# A minibinder on a strand of a Roadblock/LAMTOR2 domain

The starting design is a 64-residue minibinder that lays its second strand alongside a strand of a Roadblock/LAMTOR2 domain-containing protein from an Acidobacteriota bacterium.

Target sequence: MSFRDVLEGIRERVEGTLAVSLLGLDGITVDSINPGRVPLDVMGAEFSGFLKSIRLSNTELNTGEVQQFSLVTERYIAFVSAVTTEYYVLLVTTSNGNYGRARFELARAKQVLRDELS

Starting binder: QEVIVIEADISVPDDIDDIDWYELAEKLGLEFPFIVFNATRDDDGTLIVTVLASDGKIYIYRIR

Co-folded model of the target and the binder:
């Protein structure tokens, strides 16, 4: 299964998806689907830095590796889900996006993506 | 960083998938934007939500 197939599956199953992207921690996009035309380049760079910072600061909030977090704004929800130590998925939904569905689909996709990135 | 525990008695859906985060934030008085690290239920059904709020503080909401 290709990276694109996995990302498209997330978009199809998560109502309200504006964009979904697989990125490296250097902020460089591996692949993306961006029908909502969100500024993924800027967001990717910002979230890559933030994920690094969270891993350094928030070890006490998580007994294992930093896995997921969500930025909730008035207009959208940005879900960040680690896939490996070097790669993560960024999923951006409208503000009424289904939080649990998004997290579930990201967790499901993580296992497939880990296999493809090894 | 500073961690604040808040007890709240508000109605939320049993299923985490059904949580409306806009509505929950308004009920909790939680200003946008914020970061959610975790939302889980413990053994007695209390919803535990851990956030980093816009004031830079960590809040653990215990919602019954």
């Amino acid at each position: 299964m290709s990276f694109r197939d996995v990302l498209e599956g997330i978009r199809e199953r998560v109502e309200g998806t504006l964009a979904v992207s697989l990125l490296g921690l250097d902020g460089i996009t591996v692949d993306s689907i961006n029908p909502g035309r969100v500024p993924l380049d800027v967001m990717g760079a910002e979230f890559s830095g933030f994920l690094k910072s969270i891993r350094l600061s928030n070890t006490e909030l998580n007994t294992g590796e930093v896995q997921q977090f969500s930025l909730v704004t008035e207009r959208y929800i940005a879900f960040v889900s680690a896939v490996t130590t070097e790669y993560y998925v960024l999923l951006v939904t409208t503000s009424n996006g289904n939080y649990g569905r998004a997290r579930f689909e990201l967790a499901r996709a993580k296992q497939v993506l880990r296999d493809e990135l090894s | 960083q500073e961690v604040i525990v808040i007890e709240a008695d508000i109605s939320v859906p049993d299923d985490i998938d059904d949580i409306d985060w806009y509505e929950l934030a308004e009920k909790l008085g939680l200003e946008f934007p914020f970061i959610v690290f975790n939302a889980t239920r413990d053994d007695d059904g209390t919803l535990i939500v851990t956030v980093l709020a816009s004031d830079g503080k960590i809040y653990i909401y215990r919602i019954r």

Binder Phe34 and Val36 form backbone hydrogen bonds with target Val72 and Ser70. Between them, Ile35 rests against target Phe50, Phe69 and Leu71. The binder's Phe32 and Tyr22 reach the target loop around Glu74, while Ile16, Trp21, Val36 and Ala39 gather around the target's helical Tyr99.

All structures and binding effects here are predictions from evaluating modelled interfaces, not measurements. Each variant is built on the current lead and compared with it.

## The paired strand and its flanks

The first variant combines F32Y, F37L and N38D. Loop residue Phe32 covers target Val72, Thr73 and Glu74; on the strand, Phe37 meets target Leu61 and Phe69, and Asn38 grazes Arg103. The calculation favors the variant, which becomes the current lead. Tyr32 keeps its partners, while Leu37 and Asp38 contribute little contact. Binder Tyr22 gains packing on Val72 and Thr73 and a hydrogen bond to the Thr73 backbone, which may explain the gain.

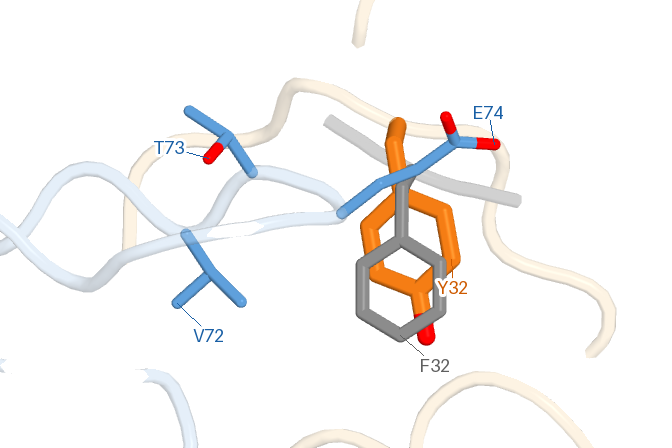
F32Y beside target Val72, Thr73 and Glu74, with the old side chain gray, the new one orange and target residues blue. Each close-up shows one of several predicted models, with close polar atoms joined by dashes; a bond that most other predictions lack is treated as absent in the text.

I35V and V36M alter the middle of the strand, where Ile35 lies against target Phe69 and Leu71 and Val36 pairs with Ser70. The modelled interaction gets much weaker. Val35 trades Leu71 for Phe50, and Met36 adds Tyr99. Binder Tyr22, however, loses Thr73, Glu74 and a hydrogen bond to the Tyr76 backbone, so the cost may arise away from the swaps.

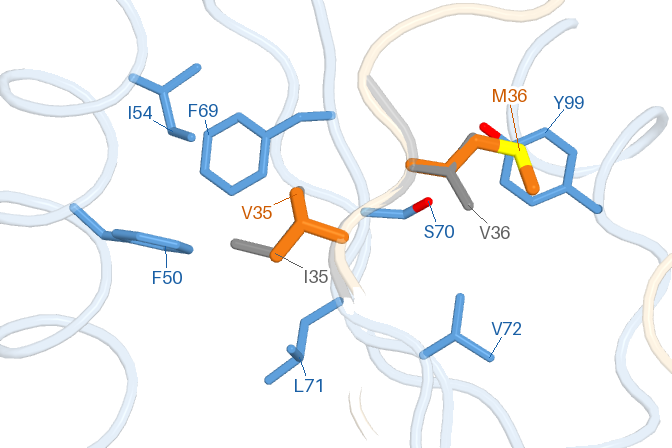
I35V and V36M with target Phe50, Phe69, Ser70, Leu71 and Tyr99.

Next come V3I, W21P and V36I. Val3, on the first strand, has no lasting target contact, helical Trp21 leans on target Tyr99, and Val36 pairs with Ser70. The predicted effect is strongly positive, and all three swaps enter the current lead. Ile3 reaches Leu61, while Pro21 and Ile36 each touch both Val72 and Tyr99. Two compact nonpolar side chains probably fill that space well, though no swap is tested alone.

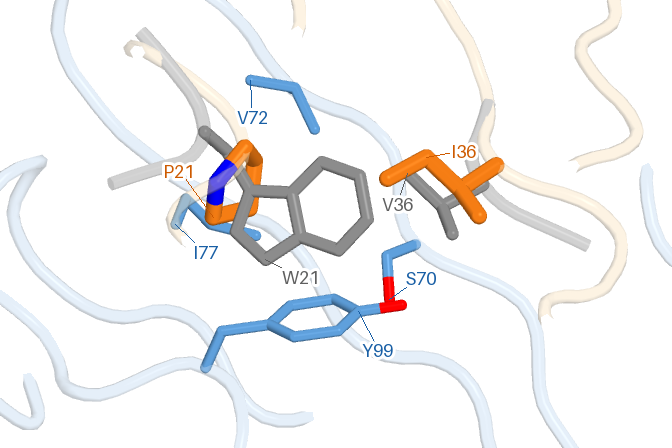
V36I and W21P among target Ser70, Val72, Ile77 and Tyr99.

## The loop and strand facing the target's sheet

I3W and Y32K replace the isoleucine on target Leu61 and the tyrosine across Val72, Thr73 and Glu74. The pair is expected to reduce affinity. Trp3 only brushes Leu61. Lys32 forms a salt bridge with Glu74 but leaves Val72, suggesting that an exposed charge pair does not repay the lost nonpolar packing.

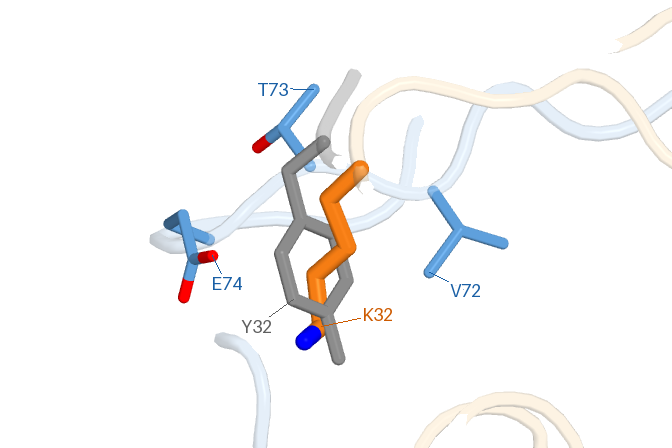
Y32K next to target Val72, Thr73 and Glu74.

Another variant carries I16E, F34V and I35V. Loop residue Ile16 skims target Arg103, Phe34 both pairs with and packs against Val72, and Ile35 contacts Phe69 and Leu71. The calculation strongly disfavors it and finds no reliable binding arrangement. Shrinking two neighboring strand residues may remove too much nonpolar surface.

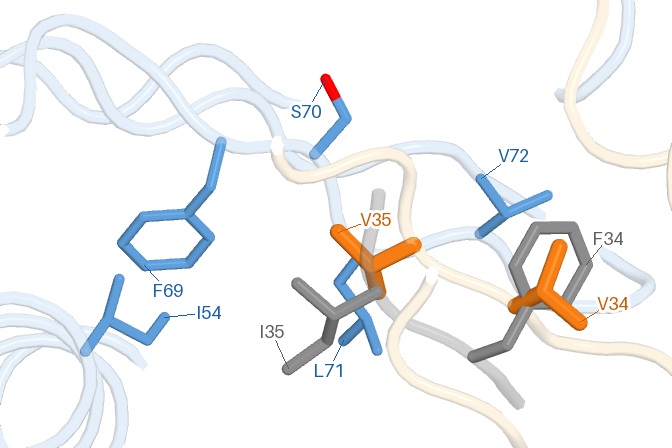
I35V and F34V laid onto the earlier design's pose, near target Phe69, Leu71 and Val72.

I3L, L37N and I58K change three strand residues: Ile3 rests on target Leu61, Leu37 now touches Ile54, and Ile58 just reaches Leu61. The predicted effect is strongly negative, with the binder's placement uncertain. Asparagine and lysine plausibly suit this greasy patch poorly, since burying polar groups costs them their water.

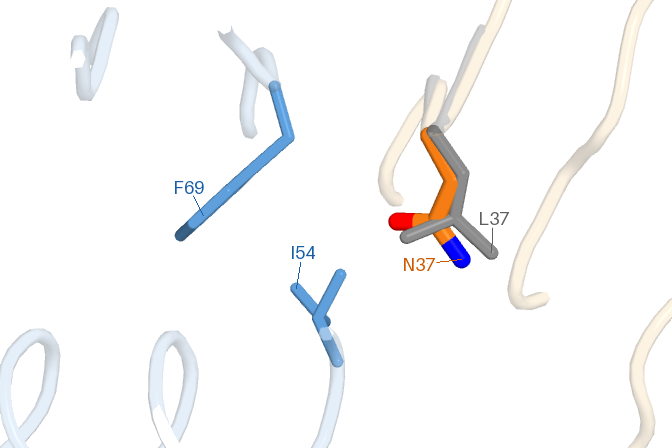
L37N overlaid on the earlier design's pose, beside target Ile54 and Phe69.

P33A and F34R sit where the binder's loop enters the strand. Pro33 lightly contacts target Leu71, Val72 and Thr73, and Phe34 lies on Val72. These swaps are expected to hurt greatly, and no dependable complex emerges. Arginine puts a charge beside a nonpolar valine, while losing proline may loosen the loop.

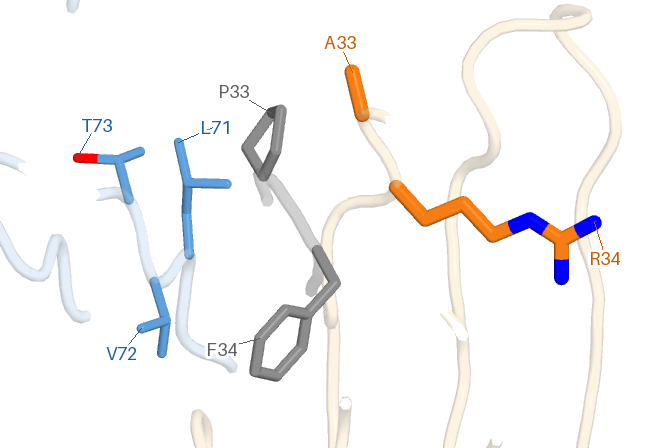
F34R and P33A with target Leu71, Val72 and Thr73.

I3V, Y32N and I35A touch three sites: Ile3 at target Leu61, Tyr32 at Val72 through Glu74, and Ile35 at Phe69 and Leu71. The modelled interaction weakens sharply, leaving the binder without a well-defined position. All three side chains shrink, probably giving up too much packing at once.

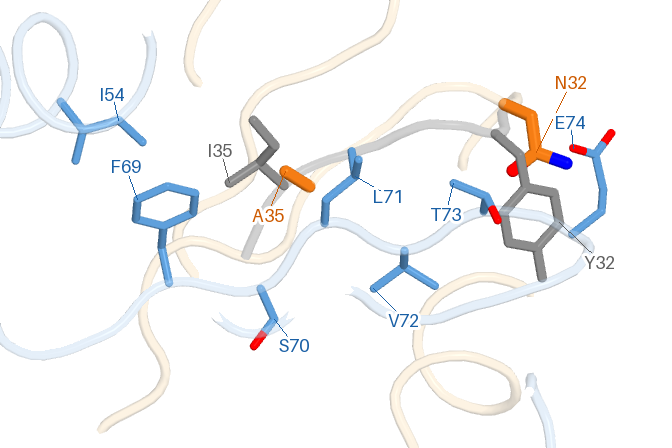
I35A and Y32N placed on the earlier design's pose, with target Phe69, Leu71, Val72 and Glu74.

I35V returns with L37Y, at residues that contact target Phe69 and Leu71, and Ile54, respectively. The predicted effect is about neutral, so the current lead stays. Val35 keeps both partners and adds Phe50, and Tyr37 still meets Ile54. Valine can evidently serve at position 35, so it is unlikely to explain the earlier losses alone.

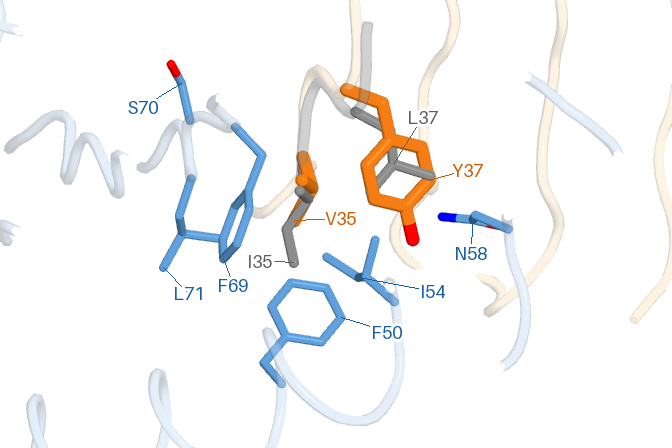
I35V and L37Y facing target Phe50, Ile54, Phe69 and Leu71.

## The strand and the target's Tyr99 helix

I16V and A39L alter a loop residue and a strand residue that each graze target Arg103. The variant is expected to enhance affinity and becomes the current lead. Val16 has no persistent contact, but Leu39 packs against Tyr99 and Arg103 and hydrogen-bonds to Arg103 through its own backbone. Leucine is the likelier contributor, being long enough to meet both the ring and the arginine's hydrocarbon stem.

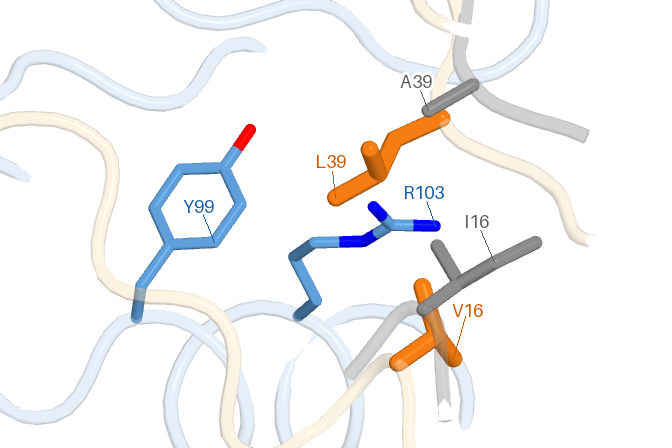
A39L and I16V near target Tyr99 and Arg103.

I36L, L37A and L39K run along the strand. Ile36 contacts target Val72 and Tyr99, Leu37 now only brushes Gln68 and Phe69, and Leu39 spans Tyr99 and Arg103. This combination is strongly disfavored by the calculation. Leu36 loses Val72. Lys39 hydrogen-bonds to Tyr99 but brings a positive charge close to Arg103, a likely repulsion, even though binder Asp17 gains a salt bridge to that arginine.

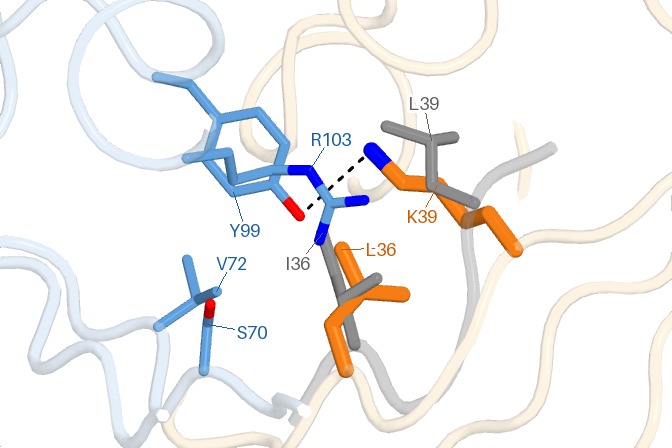
I36L and L39K with target Ser70, Val72, Tyr99 and Arg103.

The next swaps are I19S, I35V and I36M. Loop residue Ile19 skims target Tyr99, Ile35 meets Phe50, Phe69 and Leu71, and Ile36 lies on Val72 and Tyr99. The modelled interaction is essentially unchanged, and the current lead is kept. Val35 drops Leu71, and Met36 retains only its backbone bond to Ser70. The same two residues fared badly in an earlier lead, so their effect seems to depend on their surroundings.

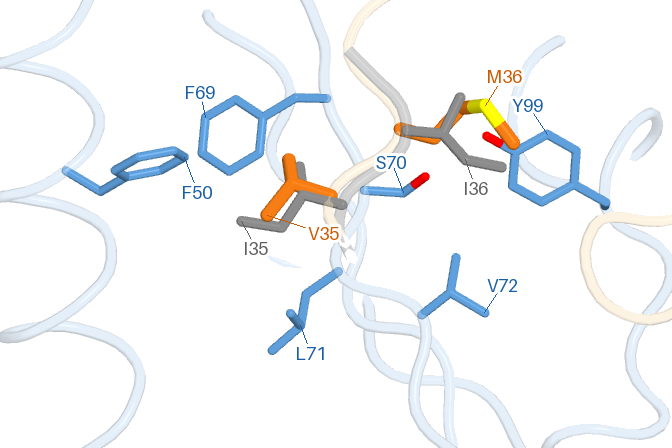
I35V and I36M near target Phe50, Phe69, Ser70, Val72 and Tyr99.

## The binder's helix, loops and sheet

Y32L comes with T50I and A53G. Tyr32 covers target Val72, Thr73 and Glu74, whereas the two third-strand residues make no regular target contact. The predicted effect is negative. Leu32 loses Thr73, which binder Pro33 picks up. Leucine may cover the loop less well than a ring, though glycine could also destabilize the binder's sheet.

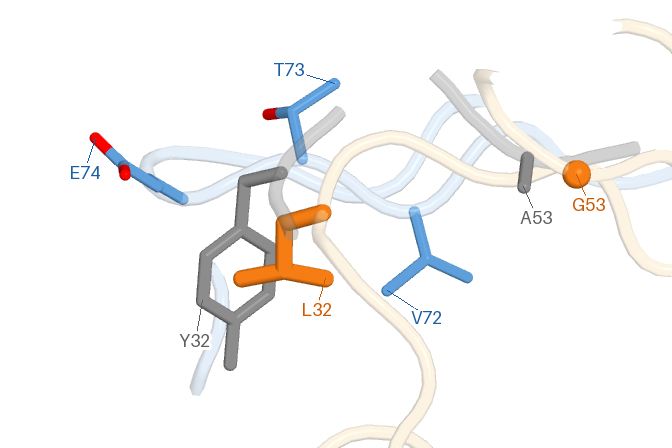
Y32L and A53G, with target Val72, Thr73 and Glu74.

Y22H, L39Y and L52A follow. Helical Tyr22 contacts target Val72, Thr73, Glu74, Ile77 and Ser95 and hydrogen-bonds to the backbones of Thr73 and Tyr76. Leu39 meets Tyr99 and Arg103, and third-strand Leu52 touches Phe50. Predicted affinity falls steeply. His22 keeps only Val72 and Ser95, bonding instead to the Ser95 backbone. Tyr39 retains its packing but not the hydrogen bond, and Ala52 leaves Phe50. Any of these losses could contribute.

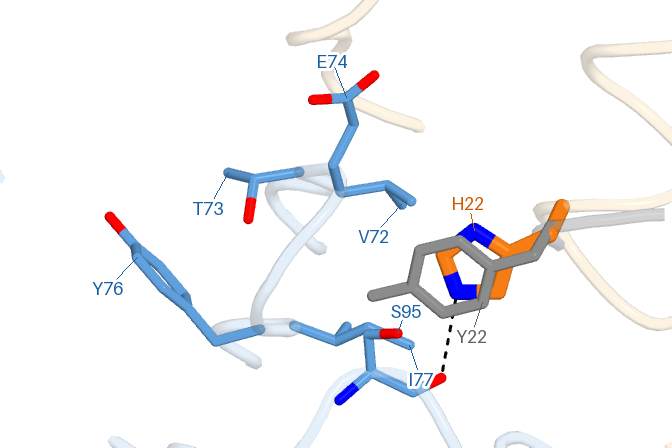
Y22H amid target Val72, Thr73, Glu74, Tyr76, Ile77 and Ser95.

S11D and E23D, at loop and helix positions clear of the target, accompany Y32K, at the tyrosine on target Val72, Thr73 and Glu74. The calculation disfavors this variant. Neither aspartate makes steady contact, and Lys32 again loses Val72, this time without a salt bridge. The repeated pattern points toward the lysine.

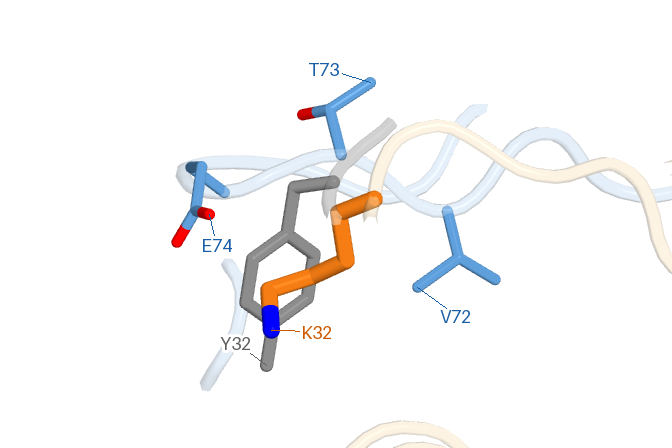
Y32K alongside target Val72, Thr73 and Glu74.

Y32E, F34W and L39W replace the tyrosine on the target's Glu74 loop, the phenylalanine on Val72 and the leucine at Tyr99 and Arg103. Together they are expected to hurt severely, and the model yields no trustworthy docking. Glu32 may repel Glu74, and the tryptophans may be too bulky.

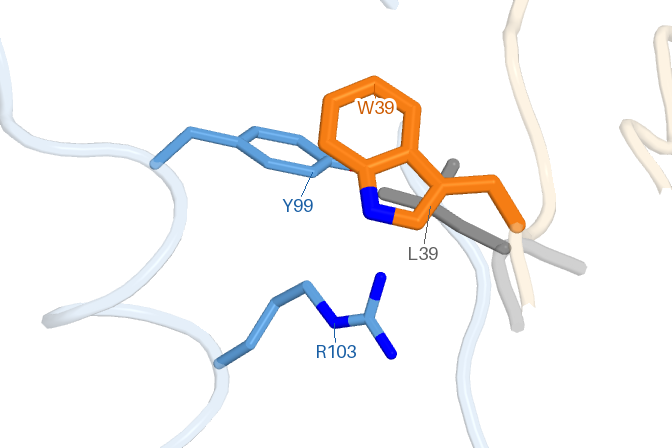
L39W set on the earlier design's pose, by target Tyr99 and Arg103.

In the variant with D17Q, P21Y and I35M, the original loop Asp17 grazes target Asn98 and Gly100, Pro21 sits on Val72 and Tyr99, and Ile35 meets Phe50, Phe69 and Leu71. The modelled interaction gets weaker. Gln17 packs on Gly100, and Tyr21 and Met35 keep their partners, but binder Leu39 loses its packing and hydrogen bond with Arg103. The larger side chains may shift the binder's seating.

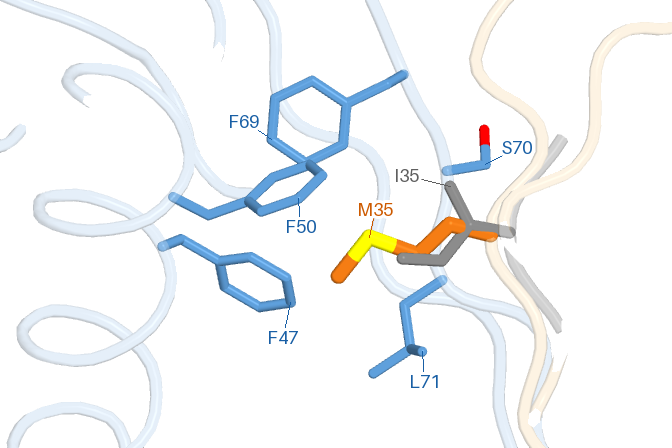
I35M with target Phe47, Phe50, Phe69 and Leu71.

Y22K, I36L and L52Q change the tyrosine bonded to the target's Thr73 and Tyr76, the isoleucine on Val72 and Tyr99, and the leucine on Phe50. The predicted effect is heavily negative. Lys22 touches only Ser95, Leu36 loses Val72, and Gln52 leaves Phe50. Binder Ile35 and Leu39 also shed packing, suggesting a general loosening.

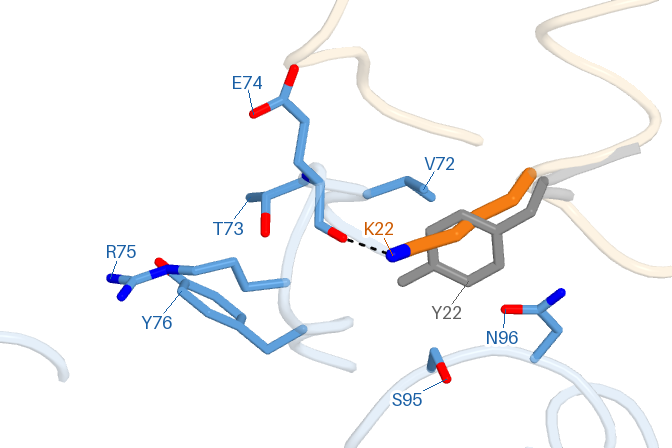
Y22K near target Val72, Thr73, Glu74, Tyr76 and Ser95.

Y22F and F34I alter Tyr22, with its hydrogen bonds to target Thr73 and Tyr76, and Phe34, which lies on Val72. The pair is expected to reduce affinity greatly. Phe22 keeps Val72, Ile77 and Ser95 but, lacking a hydroxyl, loses both bonds, along with packing on Thr73 and Glu74. Ile34 keeps only its backbone pairing, and binder Ile35 loses Phe69. Both the hydroxyl at 22 and the ring at 34 may matter, but their effects are not separated.

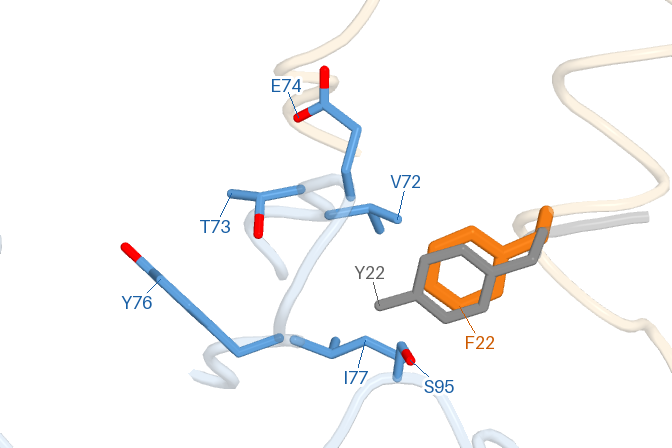
Y22F with target Val72, Thr73, Glu74, Tyr76, Ile77 and Ser95.

## The whole interface

The best design carries V3I, I16V, W21P, F32Y, V36I, F37L, N38D and A39L. The calculation strongly favors it over the start and models its interface with confidence.

Final binder: QEIIVIEADISVPDDVDDIDPYELAEKLGLEYPFIILDLTRDDDGTLIVTVLASDGKIYIYRIR

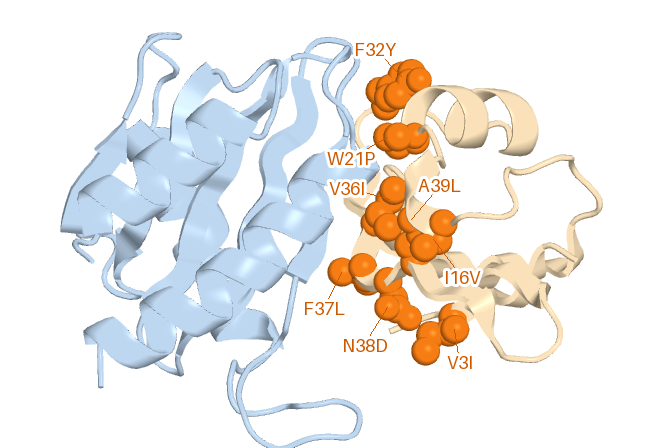
The final complex, with the target pale blue, the binder pale orange and side chains that differ from the start as orange spheres.

The predictions favor a binder strand that pairs through positions 34 and 36 with target Val72 and Ser70, surrounded by nonpolar packing. Phenylalanine suits position 34, and isoleucine or valine at 35 meets target Phe50 and Phe69, with Leu52 also on Phe50. Pro21 and Ile36 cover target Val72 and Tyr99, although methionine can be tolerated at 36. Leucine at 39 reaches target Tyr99 and Arg103. At the target's Thr73 loop, the predictions prefer an aromatic ring at 32 and a tyrosine at 22 that can hydrogen-bond to the backbone.

Because swaps always come in groups, these preferences are inferences. The calculations argue against charged residues at 32 or 34, a positive charge at 39 beside target Arg103, polar side chains facing the target's nonpolar patches, and shrinking several interface residues together.